# Side-chain replacements in a minibinder against ADP-ribose 1''-phosphate phosphatase

The target was ADP-ribose 1''-phosphate phosphatase from Dikarya.

Target sequence: MIKYIKGDLFTHTPSSRSAISIFAHACNCRGSWGGGIATVFYRKFPSAYKIYADYCSTHADDPSKLLGTTLLIPSSSSDPGNENGQKIVYVACLFTSDFYGKKKLTPGDIAANTDLSMKDLDTQLESLKEEKEIESTDQGEVVVNMPKINAGLFAVPWEITEDVLNKFNNLHINVYVVD

Starting binder sequence: MKAIEKLLKKLGLTPEQQQEVLDAFFISVKYDRGEKASVSSLSDLNPDEISRLQKAILAYYARQQNKKLLRRLR

Backbone model:
């Protein structure tokens, strides 16, 4: 289920503040959050950025091994995006494209990587739900909050990504849209 | 088609993994072909797309092996 919310993703608050909120965004494999909404993720969750960047650096010899996978990062309670520890945010880094690869990825390639990375996220959330309280709907769908991923610097028309996301019936996906 | 089945068997991918890589590849072909494309089985693929799928399966396998390695290093 995809729900469109007019507003700022980083203000999202679950009804139970003890529950983990999932904030997802599309990431390159090179450890850079220097453009688009990624700069806001950098400012709000610097601890998550450090983990993401270190992770990418361990794969510097072949960054393409990250494509189609997801790194799920518990952010520090002291990160600004957790509002003085009043929220618990895990940042999901969806590796959908590689800016610096030998071959430019097509929208179809990025869509395929989105499908694979979302499946990886779904599997990780199933495991995490057995151990921790995660923001979920009354129907038991895990809530994932995201911007219109891939539509910025990766230049994929949103409709392509939306078609992919509609396949994940176990998830409640909040897509935040700014005016 | 026989090359794809032989490769999947050789790599030992589970049925779930096989479906996962095939579904993702069909998504890429759908958008490469445009709005009219309906791709849901191996028989829908042309020879060039079969060659691309072989490469996609090998890349998928490498990513799965990398994920296993990272779990063991924890």
């Amino acid at each position: 289920m995809i729900k469109y919310i007019k507003g700022d993703l980083f203000t999202h608050t679950p009804s139970s503040r003890s529950a983990i909120s999932i904030f997802a965004h599309a990431c390159n494999c090179r450890g850079s959050w220097g453009g688009g909404i990624a700069t806001v993720f950098y400012r709000k969750f610097p601890s998550a950025y450090k983990i993401y960047a270190d992770y990418c650096s361990t794969h510097a010899d072949d960054p393409s091994k990250l494509l189609g996978t997801t790194l799920l990062i518990p952010s520090s309670s002291s990160d600004p995006g957790n509002e003085n520890g009043q929220k618990i945010v895990y940042v999901a880094c969806l590796f959908t494209s590689d800016f610096y690869g030998k071959k430019k990825l097509t929208p179809g390639d990025i869509a395929a990587n989105t499908d694979l990375s979302m499946k990886d996220l779904d599997t990780q959330l199933e495991s995490l739900k057995e151990e921790k309280e995660i923001e979920s709907t009354d129907q038991g769908e895990v809530v994932v909050n995201m911007p219109k991923i891939n539509a910025g610097l990766f230049a994929v028309p949103w409709e392509i990504t939306e078609d992919v996301l509609n396949k994940f019936n176990n998830l409640h996906i909040n897509v935040y849209v700014v005016d | 088609m026989k090359a794809i089945e032989k490769l999947l068997k050789k790599l030992g991918l589970t049925p779930e993994q096989q479906q996962e890589v095939l579904d993702a590849f069909f998504i890429s072909v759908k958008y490469d072909r445009g709005e009219k494309a309906s791709v849901s089985s191996l028989s829908d693929l042309n020879p060039d797309e079969i060659s691309r799928l072989q490469k996609a399966i090998l890349a998928y396998y490498a990513r799965q092996q990398n994920k296993k390695l990272l779990r063991r290093l924890r």

No binder was made or tested; all structures and binding outcomes are computed predictions.

## The two ends of the interface

The first variant changed the binder's lysine 2 to asparagine, glutamate 16 to lysine, glutamate 20 to asparagine and leucine 70 to isoleucine. Of the starting design and this variant, the better predicted binder was the variant, which became the parent sequence. Glu20 had rested against the target's Leu116 and Lys119, whereas Asn20 hydrogen-bonded to Lys119. Ile70 kept leucine's packing against target Tyr55 and His59, and positions 2 and 16 made no lasting contact. No single replacement could be credited.

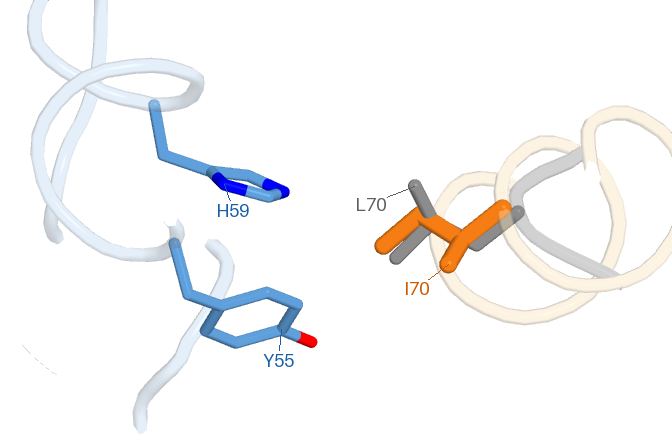
Leucine 70 (gray) to isoleucine (orange), with target Tyr55 and His59 (blue). Dashes in these pictures mark polar contacts in a single prediction; some don't hold up in repeat predictions, and the text doesn't count them.

## Helix 2 and the surface around target Ala111

With serine 28 changed to glutamate and tyrosine 31 to lysine, binding was expected to be far weaker than the parent's. Ser28 had touched target Gly108, while Tyr31 lay against Ala111 and Ile160 and hydrogen-bonded to Asp163. The variant could not be placed reliably, perhaps because it lost that ring and added an acid near target Asp109.

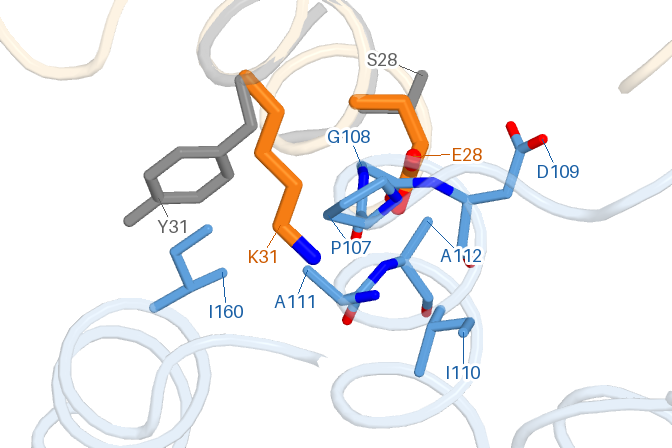
Serine 28 to glutamate and tyrosine 31 to lysine, overlaid on the parent's pose near target Gly108, Asp109 and Ile160.

In the variant changing isoleucine 27 to phenylalanine, serine 28 to leucine, tyrosine 31 to methionine and arginine 63 to histidine, the predicted hold was far weaker. No dependable pose emerged. Ile27 had fitted against target Ala111 and Asp115, and Arg63 had bonded to the backbone of target Ser64. Crowding or lost hydrogen bonds could have been responsible.

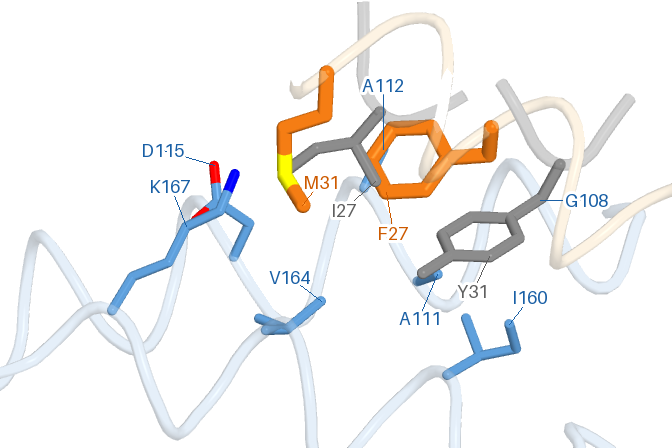
Isoleucine 27 to phenylalanine and tyrosine 31 to methionine, near target Ala111, Asp115 and Ile160.

Changing isoleucine 27 to methionine and tyrosine 31 to lysine yielded a much looser predicted binder, again without a credible pose. All three variants lacking Tyr31 had fared badly, suggesting that its ring and hydroxyl mattered, although it was never replaced alone.

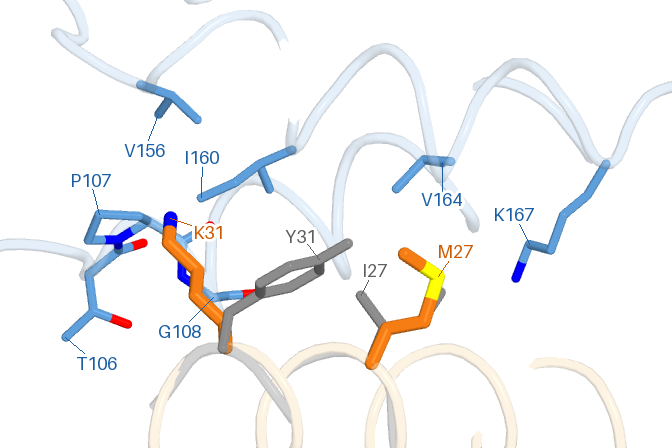
Isoleucine 27 to methionine and tyrosine 31 to lysine, overlaid on the parent's pose near target Gly108, Ile160 and Val164.

Changing asparagine 20 to histidine and aspartate 32 to glutamate left predicted binding about as tight. His20 touched target Lys119 without the former hydrogen bond. Glu32 lost aspartate's bond to target Thr106 but also escaped the like charge of Asp109, possibly an even trade. Binder Ser28 lost contact with target Gly108, and the parent sequence was retained.

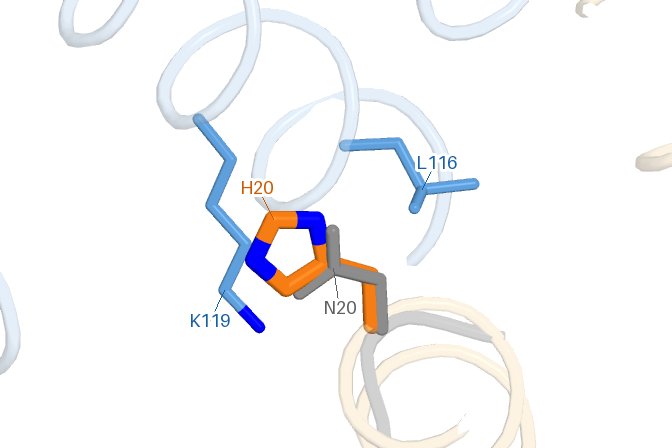
Asparagine 20 to histidine, with target Leu116 and Lys119.

Between the parent sequence and a variant changing isoleucine 27 to valine and arginine 63 to valine, neither was predicted to bind better, so the parent stayed. Val27 still reached target Ala111 but not Asp115. Val63 still touched target Lys65 but lost Leu67 and the Ser64 backbone bond, so those contacts appeared dispensable here.

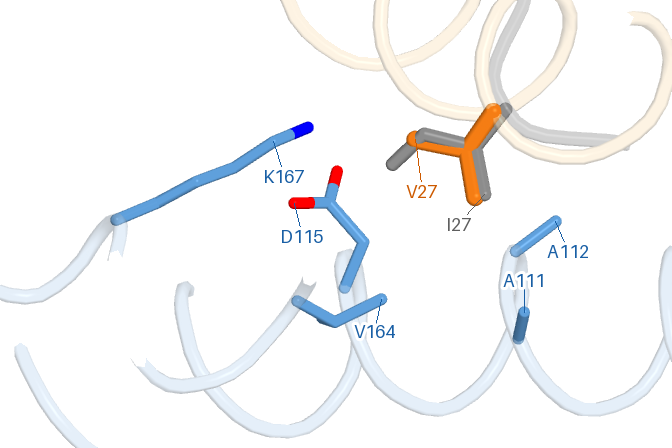
Isoleucine 27 to valine, with target Ala111 and Asp115.

## The surfaces around target Asp109, His59 and Asp120

For serine 28 to lysine with lysine 68 to arginine, binding was expected to be stronger than the parent's, and both replacements were kept. Lys28 preserved the contact with target Gly108 and added packing and a salt bridge with Asp109. Position 68 stayed off the target, making the new charge pair the likelier cause.

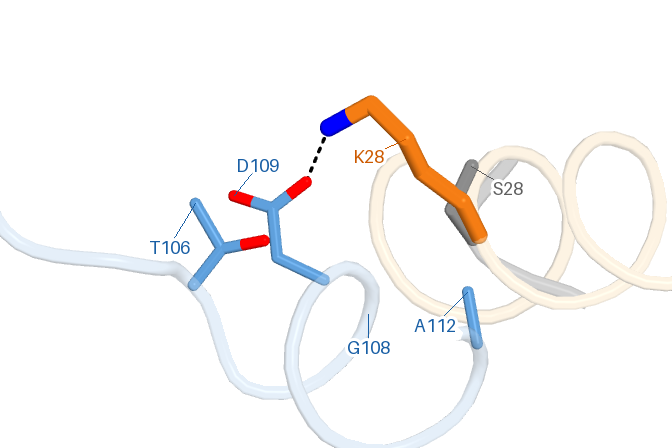
Serine 28 to lysine, with target Gly108 and Asp109.

In the variant changing lysine 16 to leucine, lysine 28 to alanine, asparagine 66 to leucine and arginine 74 to isoleucine, the modelled hold was weaker. Ala28 only grazed the target and lost the Asp109 salt bridge. Leu66 lay against target His59 and Lys65 but could not form asparagine's hydrogen bond to His59. Positions 16 and 74 had little or no contact, pointing to the lost polar interactions.

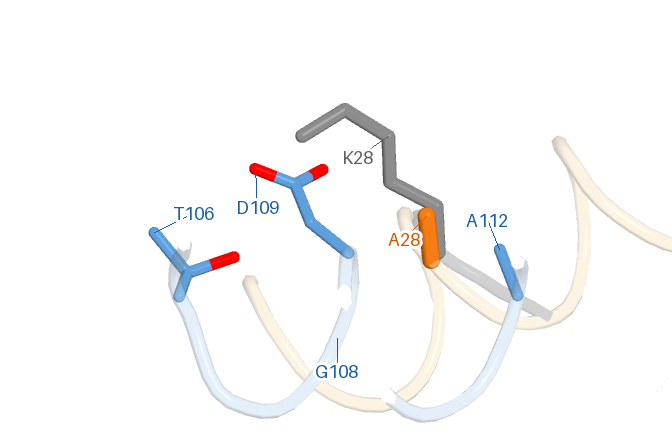
Lysine 28 to alanine, with target Gly108, Asp109 and Ala112.

Changing aspartate 32 to histidine and arginine 63 to aspartate yielded a far looser predicted binder. His32 lost the bond to target Thr106, and Asp63 bonded to target Tyr55 instead of the Ser64 and Leu67 backbone. The binder shifted, separating its Asn66 from target His59 and Lys65, and its Lys28 from Gly108. A short acid probably could not stand in for a long hydrogen-bond donor.

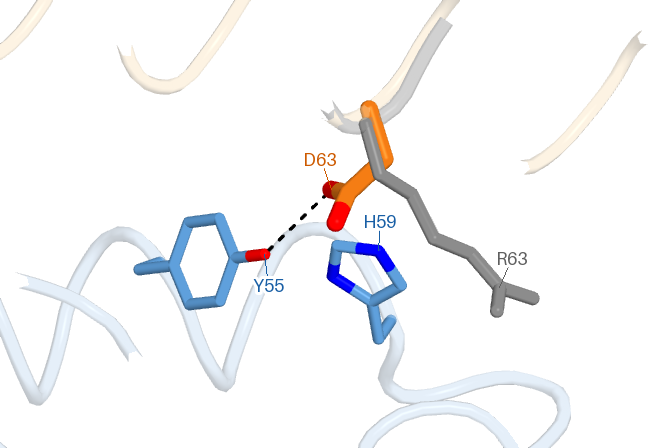
Arginine 63 to aspartate near target Tyr55 and His59, with the parent overlaid on the variant's pose.

Changing lysine 67 to arginine and arginine 74 to glutamate left computed binding about as tight, and neither was adopted. Arg67 kept the salt bridge to target Asp120 but lost the packing against Thr69, suggesting that charge mattered more than shape. Glu74 gave up only a glancing contact with target Tyr55.

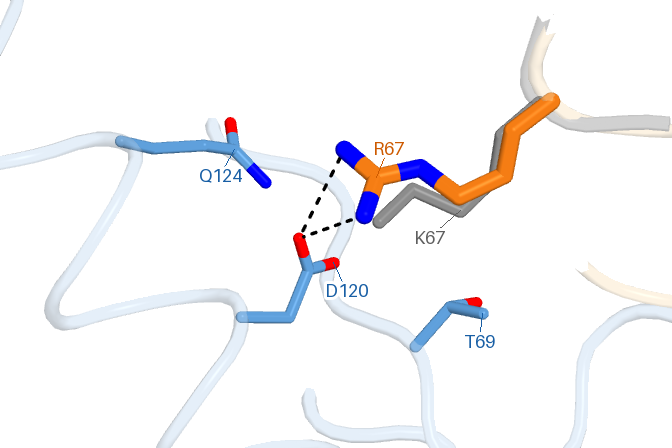
Lysine 67 to arginine, with target Thr69 and Asp120.

Of the parent sequence and a variant changing lysine 28 to histidine and lysine 67 to tyrosine, the better predicted binder was the parent, by far. His28 hydrogen-bonded to target Asp109, and Tyr67 to target Asp120 and Gln124, but both salt bridges disappeared, as did binder Asp32's bond to Thr106. Neutral partners seemed poor substitutes for cations beside these acids.

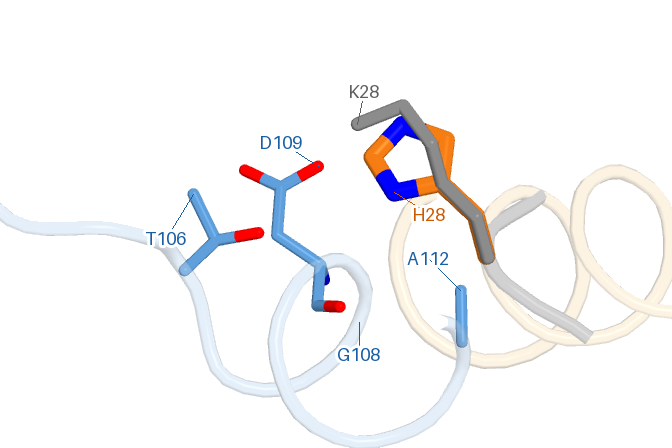
Lysine 28 to histidine, with target Gly108 and Asp109.

## The surface around target Leu116

With alanine 24 changed to tyrosine, isoleucine 27 to valine, tyrosine 60 to asparagine and arginine 63 to tyrosine, binding was expected to be far weaker. No reliable pose was found. Ala24 had sat against target Ala112 and Leu116, where a ring may not fit, and the small, polar Asn60 may have lost tyrosine's packing against Leu116.

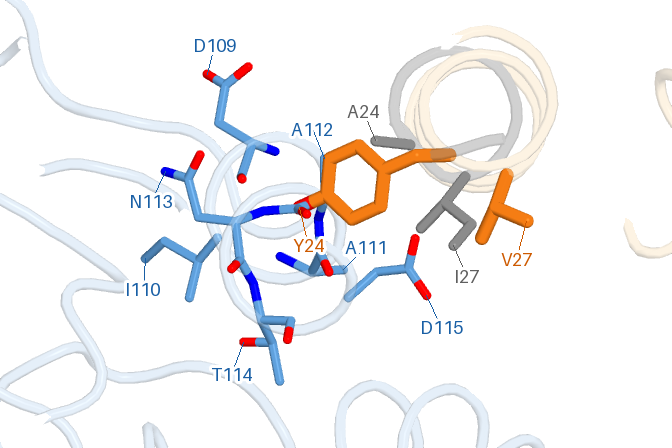
Alanine 24 to tyrosine and isoleucine 27 to valine, overlaid on the parent's pose near target Ala111, Ala112 and Asp115.

In the variant changing tyrosine 60 to leucine and asparagine 66 to lysine, the predicted hold was much weaker. Leu60 lost target Leu116, and Lys66 merely brushed target Asp61 instead of bonding to His59. Binder Arg63 rearranged and paired with target Asp62, while binder Lys67 approached the like charge of target Lys65. The losses apparently outweighed the new salt bridge.

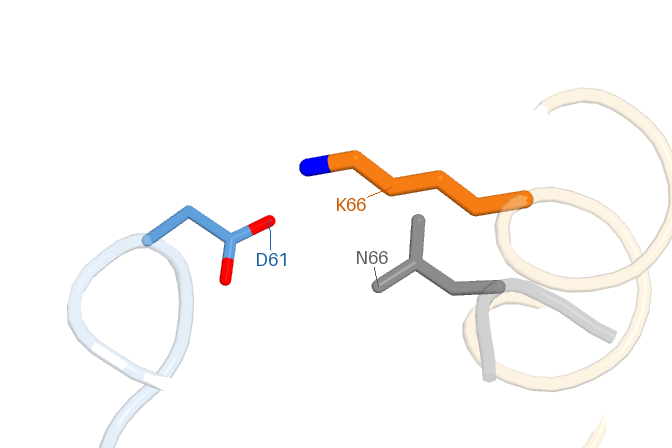
Asparagine 66 to lysine near target Asp61, with the parent overlaid on the variant's pose.

## Helix 3 and the surface around target Lys119

Changing glutamine 64 to glutamate and arginine 72 to glycine yielded a tighter predicted binder, which became the parent sequence. Neither position held the target before or after, but binder Arg71 gained a salt bridge with target Asp120 and a hydrogen bond to the Thr70 backbone. The benefit was presumably indirect; the contacts did not show why Arg71 engaged.

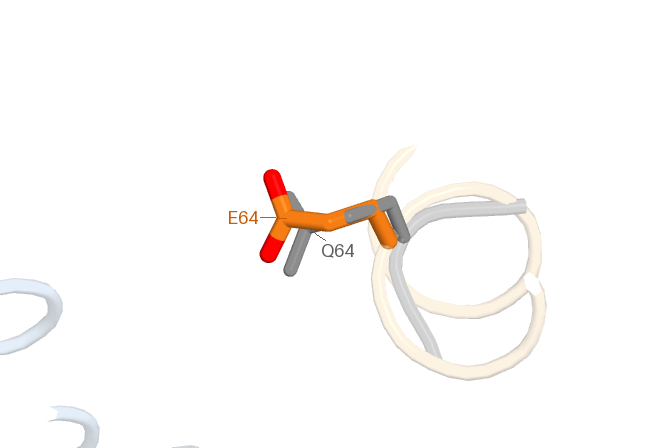
Glutamine 64 to glutamate, with no target residue near enough to draw.

Changing arginine 63 to leucine and isoleucine 70 to leucine left predicted binding less tight. Leu63 lay against target Gly68 and Thr69 instead of Ser64, Lys65 and Leu67, and binder Asn66 lost its bond to His59. Leu70 kept isoleucine's partners. Since Val63 had been tolerated, local rearrangement or the reversal at 70 seemed a better explanation than losing arginine itself.

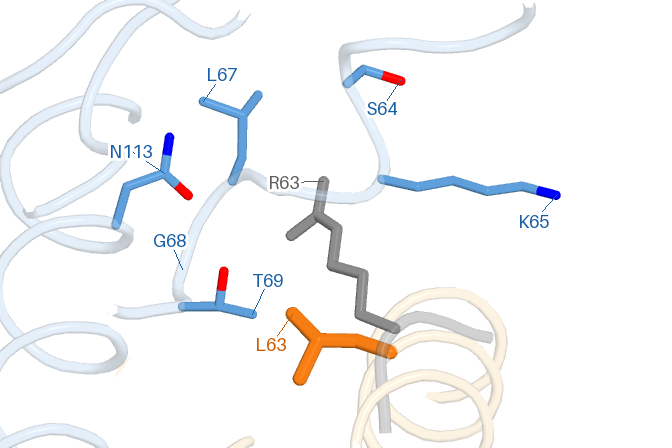
Arginine 63 to leucine, with target Ser64, Lys65, Leu67, Gly68 and Thr69.

Between the parent sequence and a variant changing aspartate 23 to arginine and arginine 63 to phenylalanine, the predictions strongly preferred the parent. The variant had no trustworthy pose. Asp23 had formed a salt bridge with target Lys119, which arginine would probably repel, and Phe63 offered no donor for the target backbone.

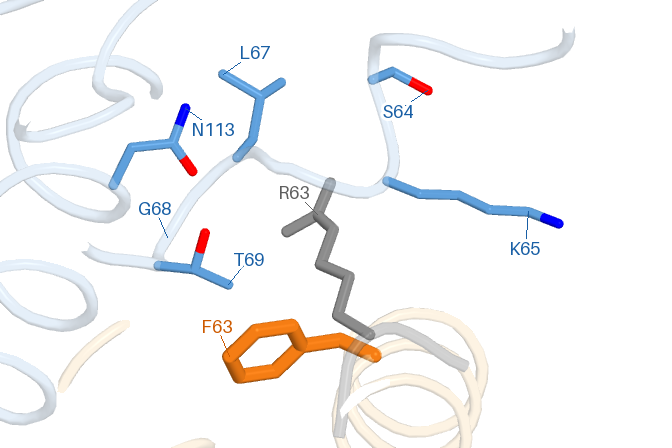
Arginine 63 to phenylalanine, with target Ser64, Lys65 and Leu67.

For aspartate 23 to asparagine with tyrosine 60 to leucine, binding was expected to be weaker than the parent's. Neutral Asn23 scarcely reached target Lys119. Leu60 did touch target Leu116 this time, but binder Ala24 left target Ala112. New bonds from binder Arg63 to target Asn113 and the Leu67 backbone apparently did not compensate.

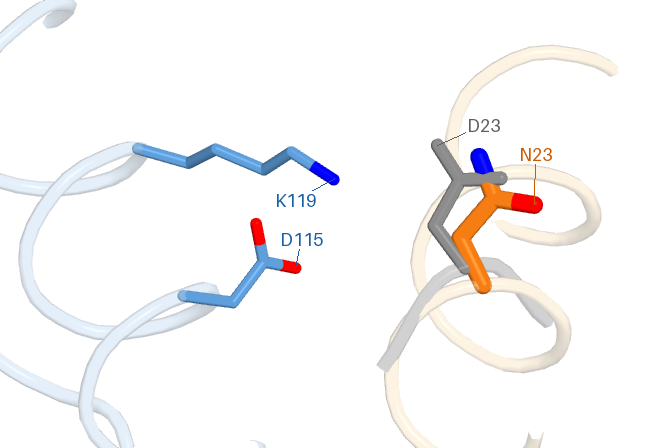
Aspartate 23 to asparagine, with target Asp115 and Lys119.

In the variant changing aspartate 23 to lysine, arginine 63 to tyrosine, asparagine 66 to glycine and arginine 71 to tyrosine, the computed hold was far weaker. Its placement was uncertain. The replacements removed polar partners of target Lys119, Ser64, His59, Thr70 and Asp120 together, so their effects could not be separated.

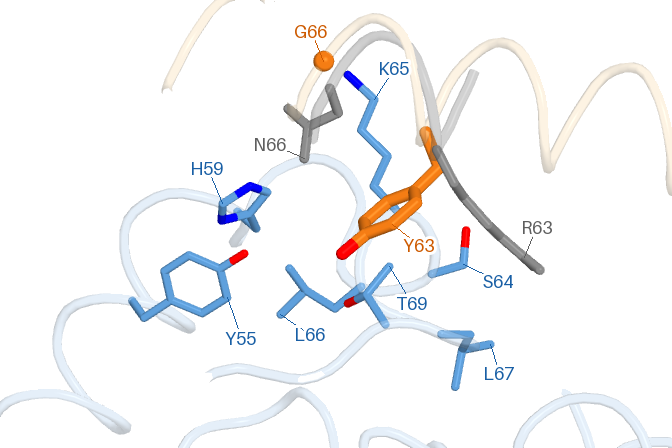
Arginine 63 to tyrosine and asparagine 66 to glycine, overlaid on the parent's pose near target His59, Ser64 and Lys65.

## The whole interface

The best design carried Asn2, Lys16, Asn20, Lys28, Glu64, Arg68, Ile70 and Gly72. It was predicted to bind far better than the starting design, through a confidently modelled interface.

Final sequence: MNAIEKLLKKLGLTPKQQQNVLDAFFIKVKYDRGEKASVSSLSDLNPDEISRLQKAILAYYAREQNKRLIRGLR

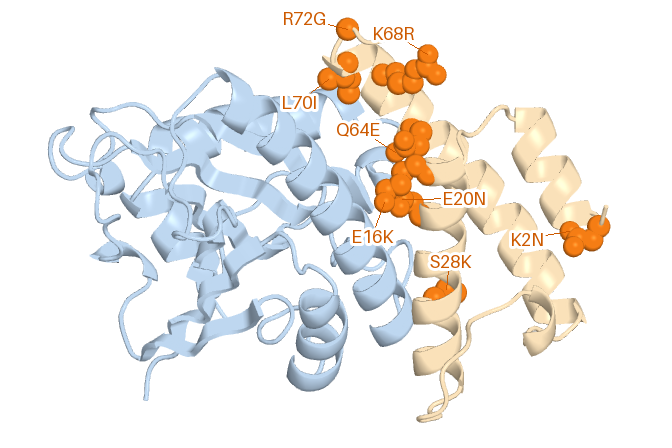
The final complex, with the target pale blue, the binder pale orange and side chains that differ from the start as orange spheres.

The predictions favored complementary charges on the binder: an acid at 23 for target Lys119, lysine at 28 for Asp109, and cations at 67 and 71 for Asp120. For packing, they favored a small residue at 24 and tyrosine at 60 against target Leu116, isoleucine or valine at 27 against Ala111, and isoleucine at 70 against Tyr55 and His59. They also favored hydrogen bonds from binder Tyr31 to Asp163, Asn66 to His59 and Arg63 to the target backbone, although valine was tolerated at 63.

They disfavored neutralizing or reversing the paired charges, adding bulk at 24, removing Tyr31, Tyr60 or Asn66, and placing an acid, leucine or an aromatic residue at 63. Every variant combined replacements, so these preferences remain inferences.